Designing a nanobody against bacterial thioredoxin

How does a binder grip a surface where greasy side chains, charged groups and loop backbone lie side by side? Covering nonpolar groups is generally rewarding, but burying a polar group without a partner has a cost. That is the problem posed by this site on bacterial thioredoxin, a small redox protein.

The target sequence: MVHHDKGIAEVTGSDFDQVVLASKVPVLVDFWAEWCGPCRMVHPILEQIAGKYEGKVLVAKVDVDGSGNHQLAKKYGVRSIPALFLIKDGQVVDEWVGYDDNMGETLAAAIEKAIAEK

The starting nanobody: QVQLQESGGGLVQAGGSLRLSCAASGSISDIDKFGWYRQAPGKEREQVAGIFLMDFTYYADSVKGRFTISRDNDTVYLQMNSLKPEDTAVYYCAASRKSHYGFSFEPPYWGQGTQVTVSS

Backbone model:
Amino acid sequence: MVHHDKGIAEVTGSDFDQVVLASKVPVLVDFWAEWCGPCRMVHPILEQIAGKYEGKVLVAKVDVDGSGNHQLAKKYGVRSIPALFLIKDGQVVDEWVGYDDNMGETLAAAIEKAIAEK
Amino acid sequence: QVQLQESGGGLVQAGGSLRLSCAASGSISDIDKFGWYRQAPGKEREQVAGIFLMDFTYYADSVKGRFTISRDNDTVYLQMNSLKPEDTAVYYCAASRKSHYGFSFEPPYWGQGTQVTVSS
Repeated sequence: MVHHDKGIAEVTGSDFDQVVLASKVPVLVDFWAEWCGPCRMVHPILEQIAGKYEGKVLVAKVDVDGSGNHQLAKKYGVRSIPALFLIKDGQVVDEWVGYDDNMGETLAAAIEKAIAEK
Repeated sequence: QVQLQESGGGLVQAGGSLRLSCAASGSISDIDKFGWYRQAPGKEREQVAGIFLMDFTYYADSVKGRFTISRDNDTVYLQMNSLKPEDTAVYYCAASRKSHYGFSFEPPYWGQGTQVTVSS
């Protein structure tokens, strides 16, 4: 069972395929860790996105410090966190590394594009 | 039982570079997290960069693209390029062992700090 935190799905290496790759809507995935200050700054932005696009986008986070999640992060070539991926129909369509103040606008634009495309 | 010793600080002109080093010693075989923090006068200490399991890094927005953290065995480095007067601070190396969920985000091990001063 996938646990949600304020509209954000908590995903692990064991359920990533079912939750993210098999999703019928685009998925915004955030690779993060508790000890990463910039990662924690991203979370309020993700909460707003999850609310704004409820039912149209799934927002998910993967704690790279969690058991079995390190291998998942490496599979996606993650070297710096936070690392975010927009996945549609099982394929990465956009990616971002690091936090910046305009991130909310940047992510929303990419999500709007992904929702509009078939 | 963990000692962290910083070096490489100093005075540099804006636009210049410095490389900080942090040598870890003592009971360190299970240290898996290192970070650099800085504190400017009158400000709270802030996280600048970190490295986890030698692979994963993170950076404060104010330094990304200019600073690079790296680790070689028991020594952690912070390469600081394109330095600005705003980077002036005491820089601290910090370290942590793998922890249980629910522990404080602050690392338990700290160096004494090294001063970085960037003149305009």

Residues are numbered sequentially along each chain, without an antibody numbering scheme. Every structure here is predicted, and every verdict on binding is computed from those structures rather than measured. Each step is compared with the parent sequence, the best design up to that point.

Step 1. Problem: What does M54F, in the binder's CDR2 loop, do to the starting design? Solution: It is predicted to impair binding. M54 has no consistent contact with the target, and the phenylalanine variant cannot be placed with confidence, so the contacts offer no explanation. The parent sequence stays.

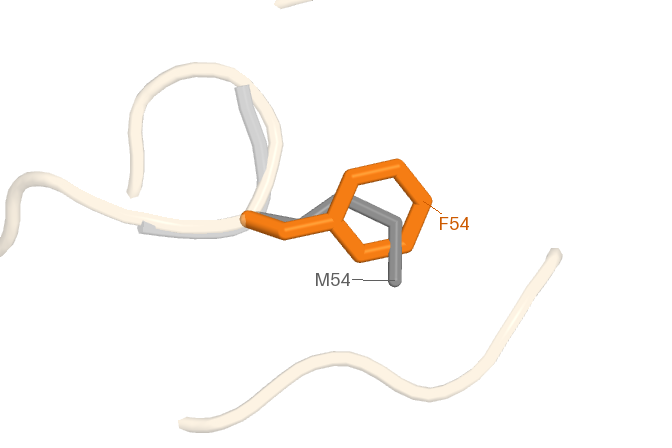
M54F, with the old side chain gray and the new one orange; target residues, blue in these close-ups, are too distant to appear here. In every panel, a dashed line is a polar contact in that particular model; only those that persist from model to model count as bonds in the text.

Step 2. Problem: How does F52N, trading a CDR2 ring for a small amide, fare? Solution: The calculation favors it. F52 rests against target W35 and D65, whereas N52 still meets W35 and hydrogen-bonds to D65, plausibly suiting a carboxylate better than a ring does. Nearby, binder M54 gains target H70, and binder F56 gains target W35 and V64. Binder K33 loses its salt bridge to D65, Q47 its bond to the W35 backbone, and L53 its contact with H70. F52N joins the parent sequence.

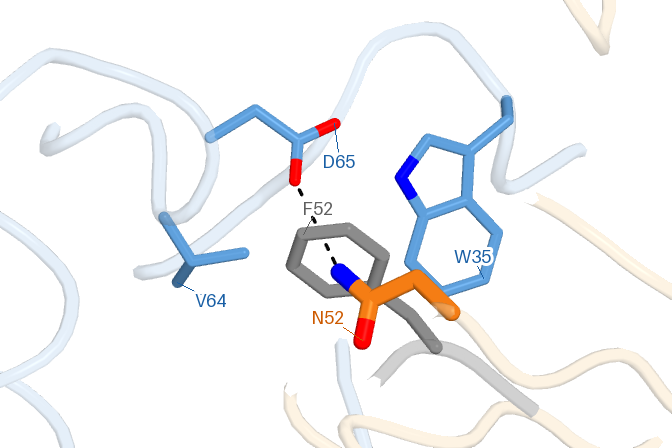
F52N with target W35, V64 and D65.

Step 3. Problem: What follows from putting a large indole into CDR2 with T57W? Solution: Binding is predicted to diminish. T57 pairs its backbone with that of target R79 and I81, while its hydroxyl bonds to the R79 backbone and to S80. Tryptophan yields no reliable pose, perhaps because it cannot stand in for that small polar group. T57 is retained.

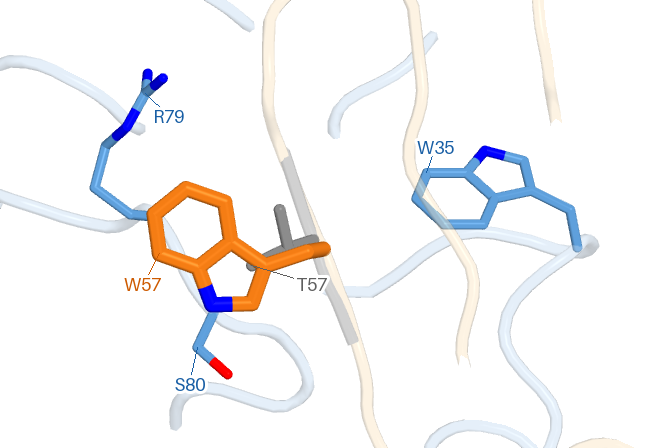
T57W with target W35, R79 and S80.

Step 4. Problem: How does the model respond to I51Y in CDR2? Solution: This variant is far less likely to bind, by the model. I51 only grazes target W35, and the tyrosine variant has no trustworthy placement. So slight a contact explains little, though the larger ring might disturb the loop's own packing. The replacement is dropped.

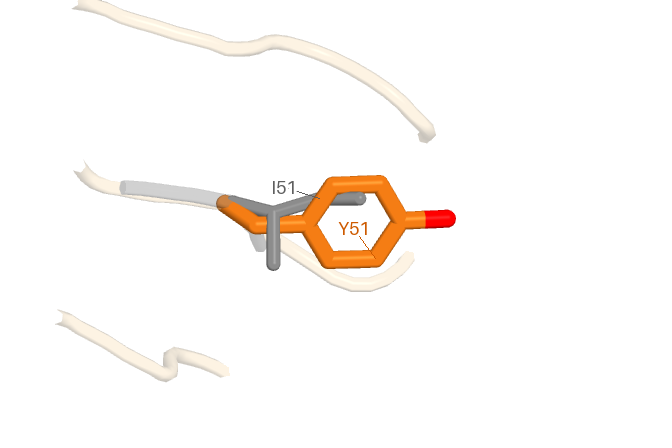
I51Y, with no target residue near enough to be drawn.

Step 5. Problem: What happens when Y59R brings a positive charge into CDR2? Solution: It is computed to be strongly unfavorable. Y59 merely brushes target P38 and S80, yet with arginine the complex becomes uncertain. The tyrosine may support the neighboring binding segment, although the contacts cannot establish this. Y59 stays.

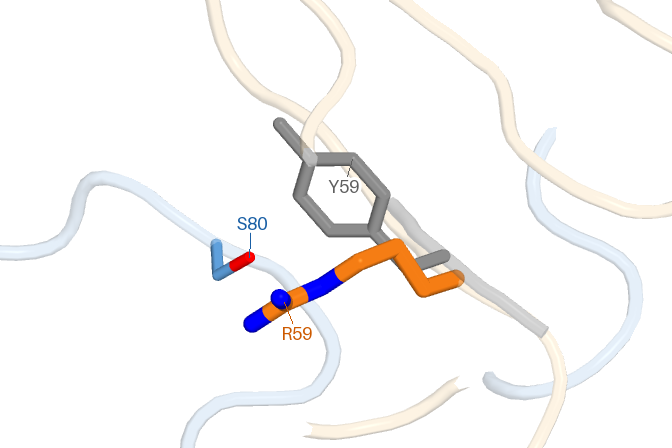
Y59R with target S80.

Step 6. Problem: What is the effect of F56I, a branched aliphatic side chain in place of a CDR2 ring? Solution: The replacement is predicted to improve binding. F56 spreads over target W35, V64, H70, A73, K74 and V78, while I56 settles against V64 and I81. Binder Q47 regains its bond to the W35 backbone, and the backbone of binder T57 bonds to target S80. Binder N52 loses its bond to target D65, and binder Y101 comes off target E34. A compact side chain may seat the loop better, despite covering less surface. F56I is carried forward.

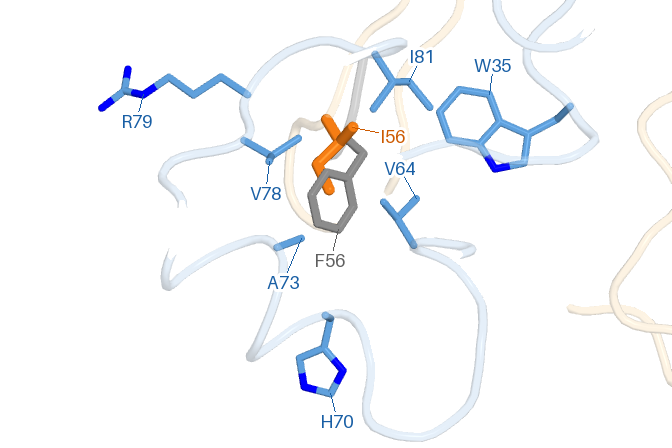
F56I with target W35, V64, H70, A73, V78, R79 and I81.

Step 7. Problem: With N52 and I56 in the binder, what does M54F do? Solution: The calculation disfavors it. Methionine and phenylalanine both lie against target H70, so the ring finds no new partner, and binder F103 loses touch with target E34. These small differences do not clearly account for the result. The parent sequence keeps M54.

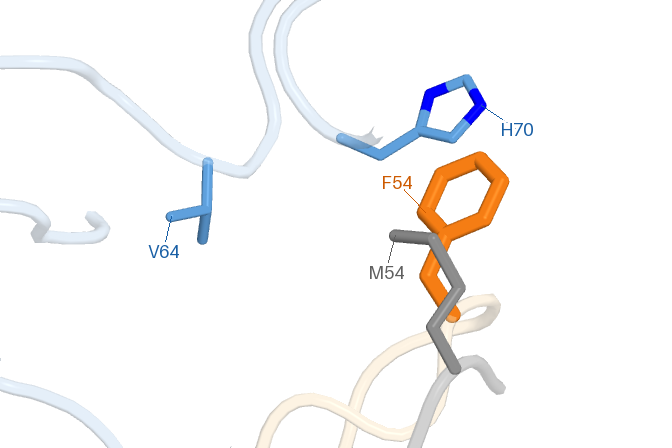
M54F with target V64 and H70.

Step 8. Problem: How does an acidic side chain fare in CDR2, as T57E? Solution: Binding is predicted to be impaired. E57 preserves the backbone bonds to target R79, S80 and I81 but lacks the threonine side-chain bond to S80, and it forms no salt bridge with R79. Binder F103 also leaves target E34. As in step 3, the missing hydroxyl is a likely cause, and T57 remains.

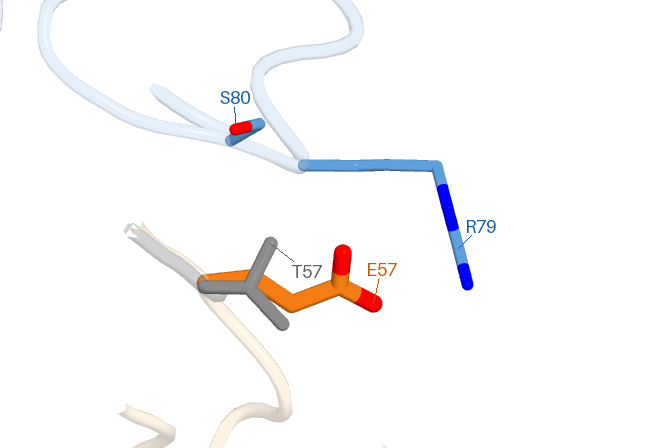
T57E with target R79 and S80.

Step 9. Problem: What comes of removing a CDR3 side chain altogether with F105G? Solution: Predicted binding is essentially unchanged. F105 leans on target R40, glycine makes no lasting contact, and binder F103 slips off target E34. These contacts seem to contribute little here. With no gain, the parent sequence stands.

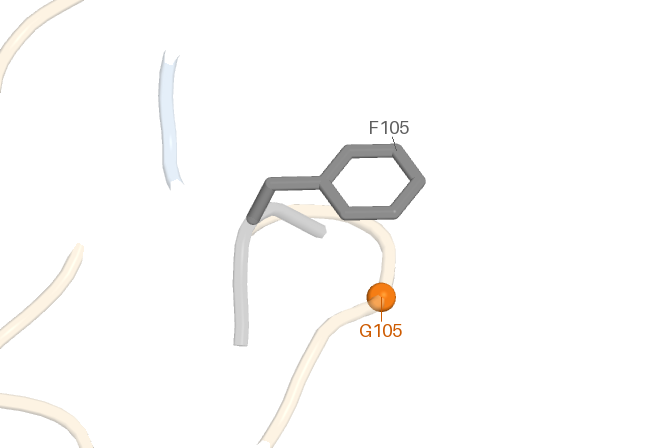
F105G, with the old binder laid onto the new pose and no target residue close enough to draw.

Step 10. Problem: What does G50R, adding a long charged side chain at the start of CDR2, do? Solution: It is predicted to diminish binding sharply. G50 lightly touches target W35, and the arginine variant has no dependable pose. There is probably no room for such a side chain between the binder and the target's W35 loop. Glycine is kept.

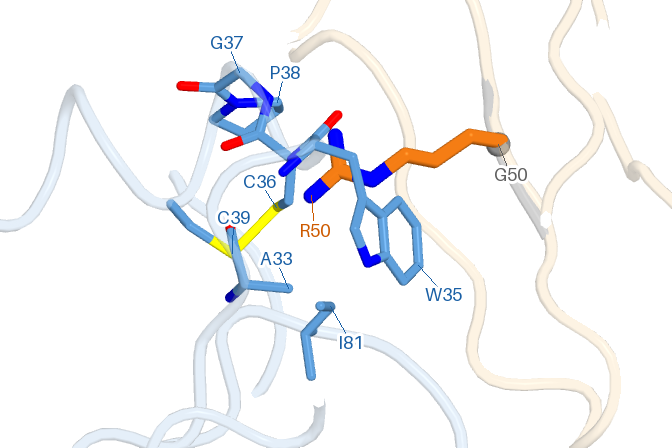
G50R laid onto the parent's pose, with target A33, W35, C36, G37, P38, C39 and I81.

Step 11. Problem: How does Y59H, which puts a smaller aromatic ring in CDR2, compare? Solution: The calculation strongly disfavors it. The faint contacts of Y59 with target P38 and S80 give way to an uncertain complex, as with arginine. A ring alone is evidently insufficient, and tyrosine's size or hydroxyl may matter for reasons the contacts do not reveal. Y59 is retained.

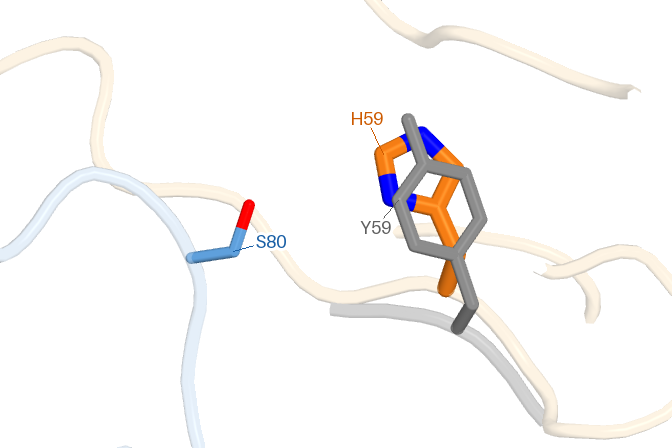
Y59H with target S80.

Step 12. Problem: What happens when M54F and Y58A are made together in CDR2? Solution: The pair is computed to be favorable. F54 contacts target H70, as methionine does. A58 keeps the tyrosine's contacts with target W35, C36 and I81, giving up only P38. Binder N52 recovers its bond to target D65, binder D61 meets target D100, and binder F103 leaves target E34. Since M54F alone is disfavored on this same parent in step 7, Y58A makes the difference, perhaps by allowing a closer fit. Alanine is untested without F54, and both enter the parent sequence.

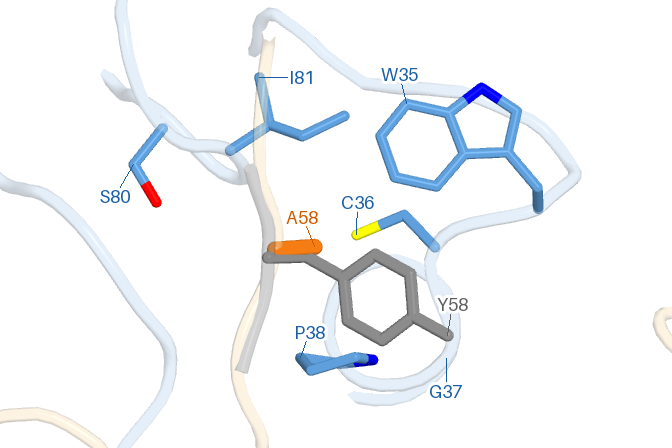
Y58A with target W35, C36, G37, P38, S80 and I81.

Step 13. Problem: What does T57Y, which carries a hydroxyl on a ring, do in CDR2? Solution: A large loss of binding is predicted. Y57 keeps the backbone bonds and lies against target R79 and S80, but threonine's side-chain bonds to both disappear, and binder A58 loses target W35. Taken with tryptophan and glutamate, this suggests that the hydroxyl must sit close to the backbone. T57 stays.

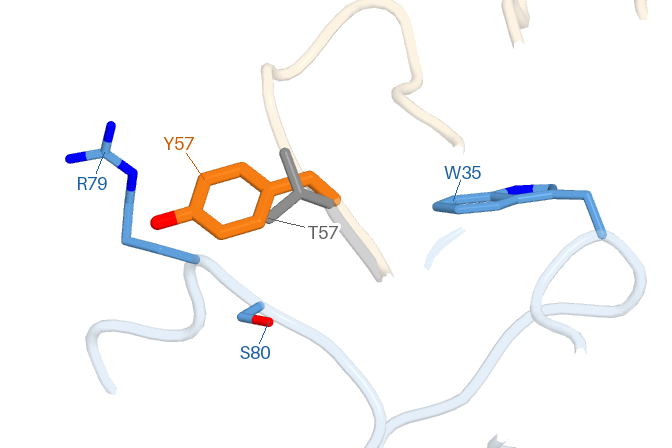
T57Y with target W35, R79 and S80.

Step 14. Problem: What is the effect of deleting a CDR3 hydroxyl with Y101F? Solution: The calculation is indifferent. Either ring just skims target E34, so the hydroxyl appears to do little at the interface. The parent sequence keeps Y101.

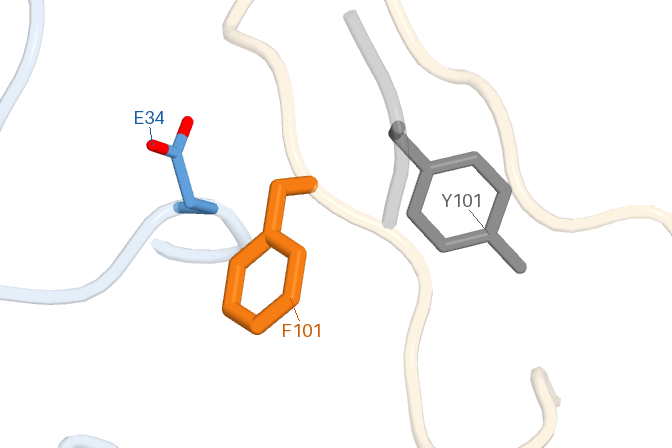
Y101F with target E34.

Step 15. Problem: How does K33V, exchanging a CDR1 charge for a short nonpolar side chain, fare? Solution: It is predicted to boost binding greatly. Both residues contact target W35, but the lysine has lacked its salt bridge to target D65 since step 2. Valine plausibly covers the indole without bringing an unpaired charge along. Binder Y101 now also reaches W35, while binder F105 leaves target R40. K33V is adopted.

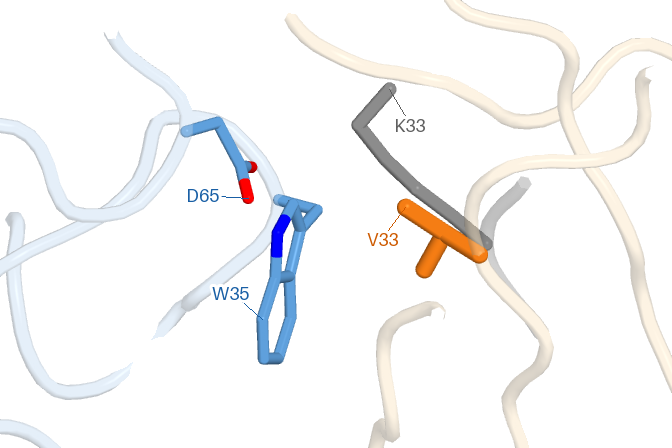
K33V with target W35 and D65.

Step 16. Problem: What follows from placing a positive charge in CDR3 with F103R? Solution: The variant is about as likely to bind as its parent, by the model. Neither side chain holds a persistent target contact, which probably explains why so different a residue is tolerated. The parent sequence is unchanged.

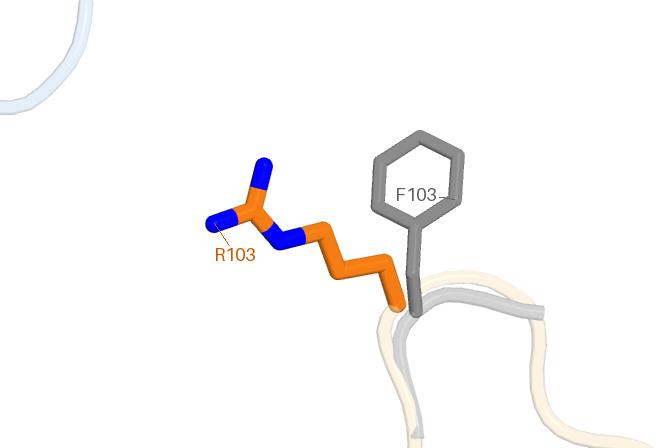
F103R, with no target residue near enough to be shown.

The best design comes from step 15 and carries K33V, F52N, M54F, F56I and Y58A. Its interface is modelled with confidence, and it is predicted to bind far better than the starting nanobody.

Its sequence: QVQLQESGGGLVQAGGSLRLSCAASGSISDIDVFGWYRQAPGKEREQVAGINLFDITAYADSVKGRFTISRDNDTVYLQMNSLKPEDTAVYYCAASRKSHYGFSFEPPYWGQGTQVTVSS

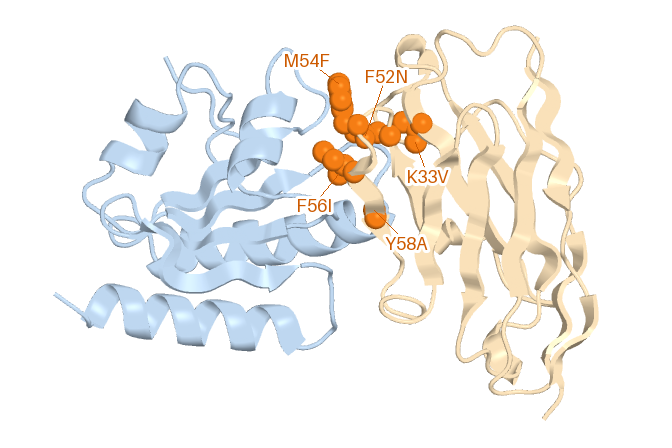
The whole final complex, with the target pale blue, the binder pale orange and side chains that differ from the start as orange spheres.

What, then, does this target want? The predictions favor surrounding target W35, here with binder V33, N52, A58, Y101 and F105, and anchoring CDR2 along target R79 to I81. They favor a short nonpolar side chain at binder position 33, an amide at 52 that can bond to target D65, a compact hydrophobe at 56 against target V64 and I81, and threonine at 57 for its hydroxyl bonds. Alanine at 58 is favored alongside F54, which meets target H70 but is disfavored as a lone replacement. In the framework, Q47 bonds to the backbone of target W35 and G37, and K64 to that of target Y99.

The predictions argue against bulk at binder positions 50 and 51, long or aromatic side chains at 57, and arginine or histidine in place of Y59, although G50, I51 and Y59 hardly touch the target. The replacements tried in CDR3, at 101, 103 and 105, make little computed difference.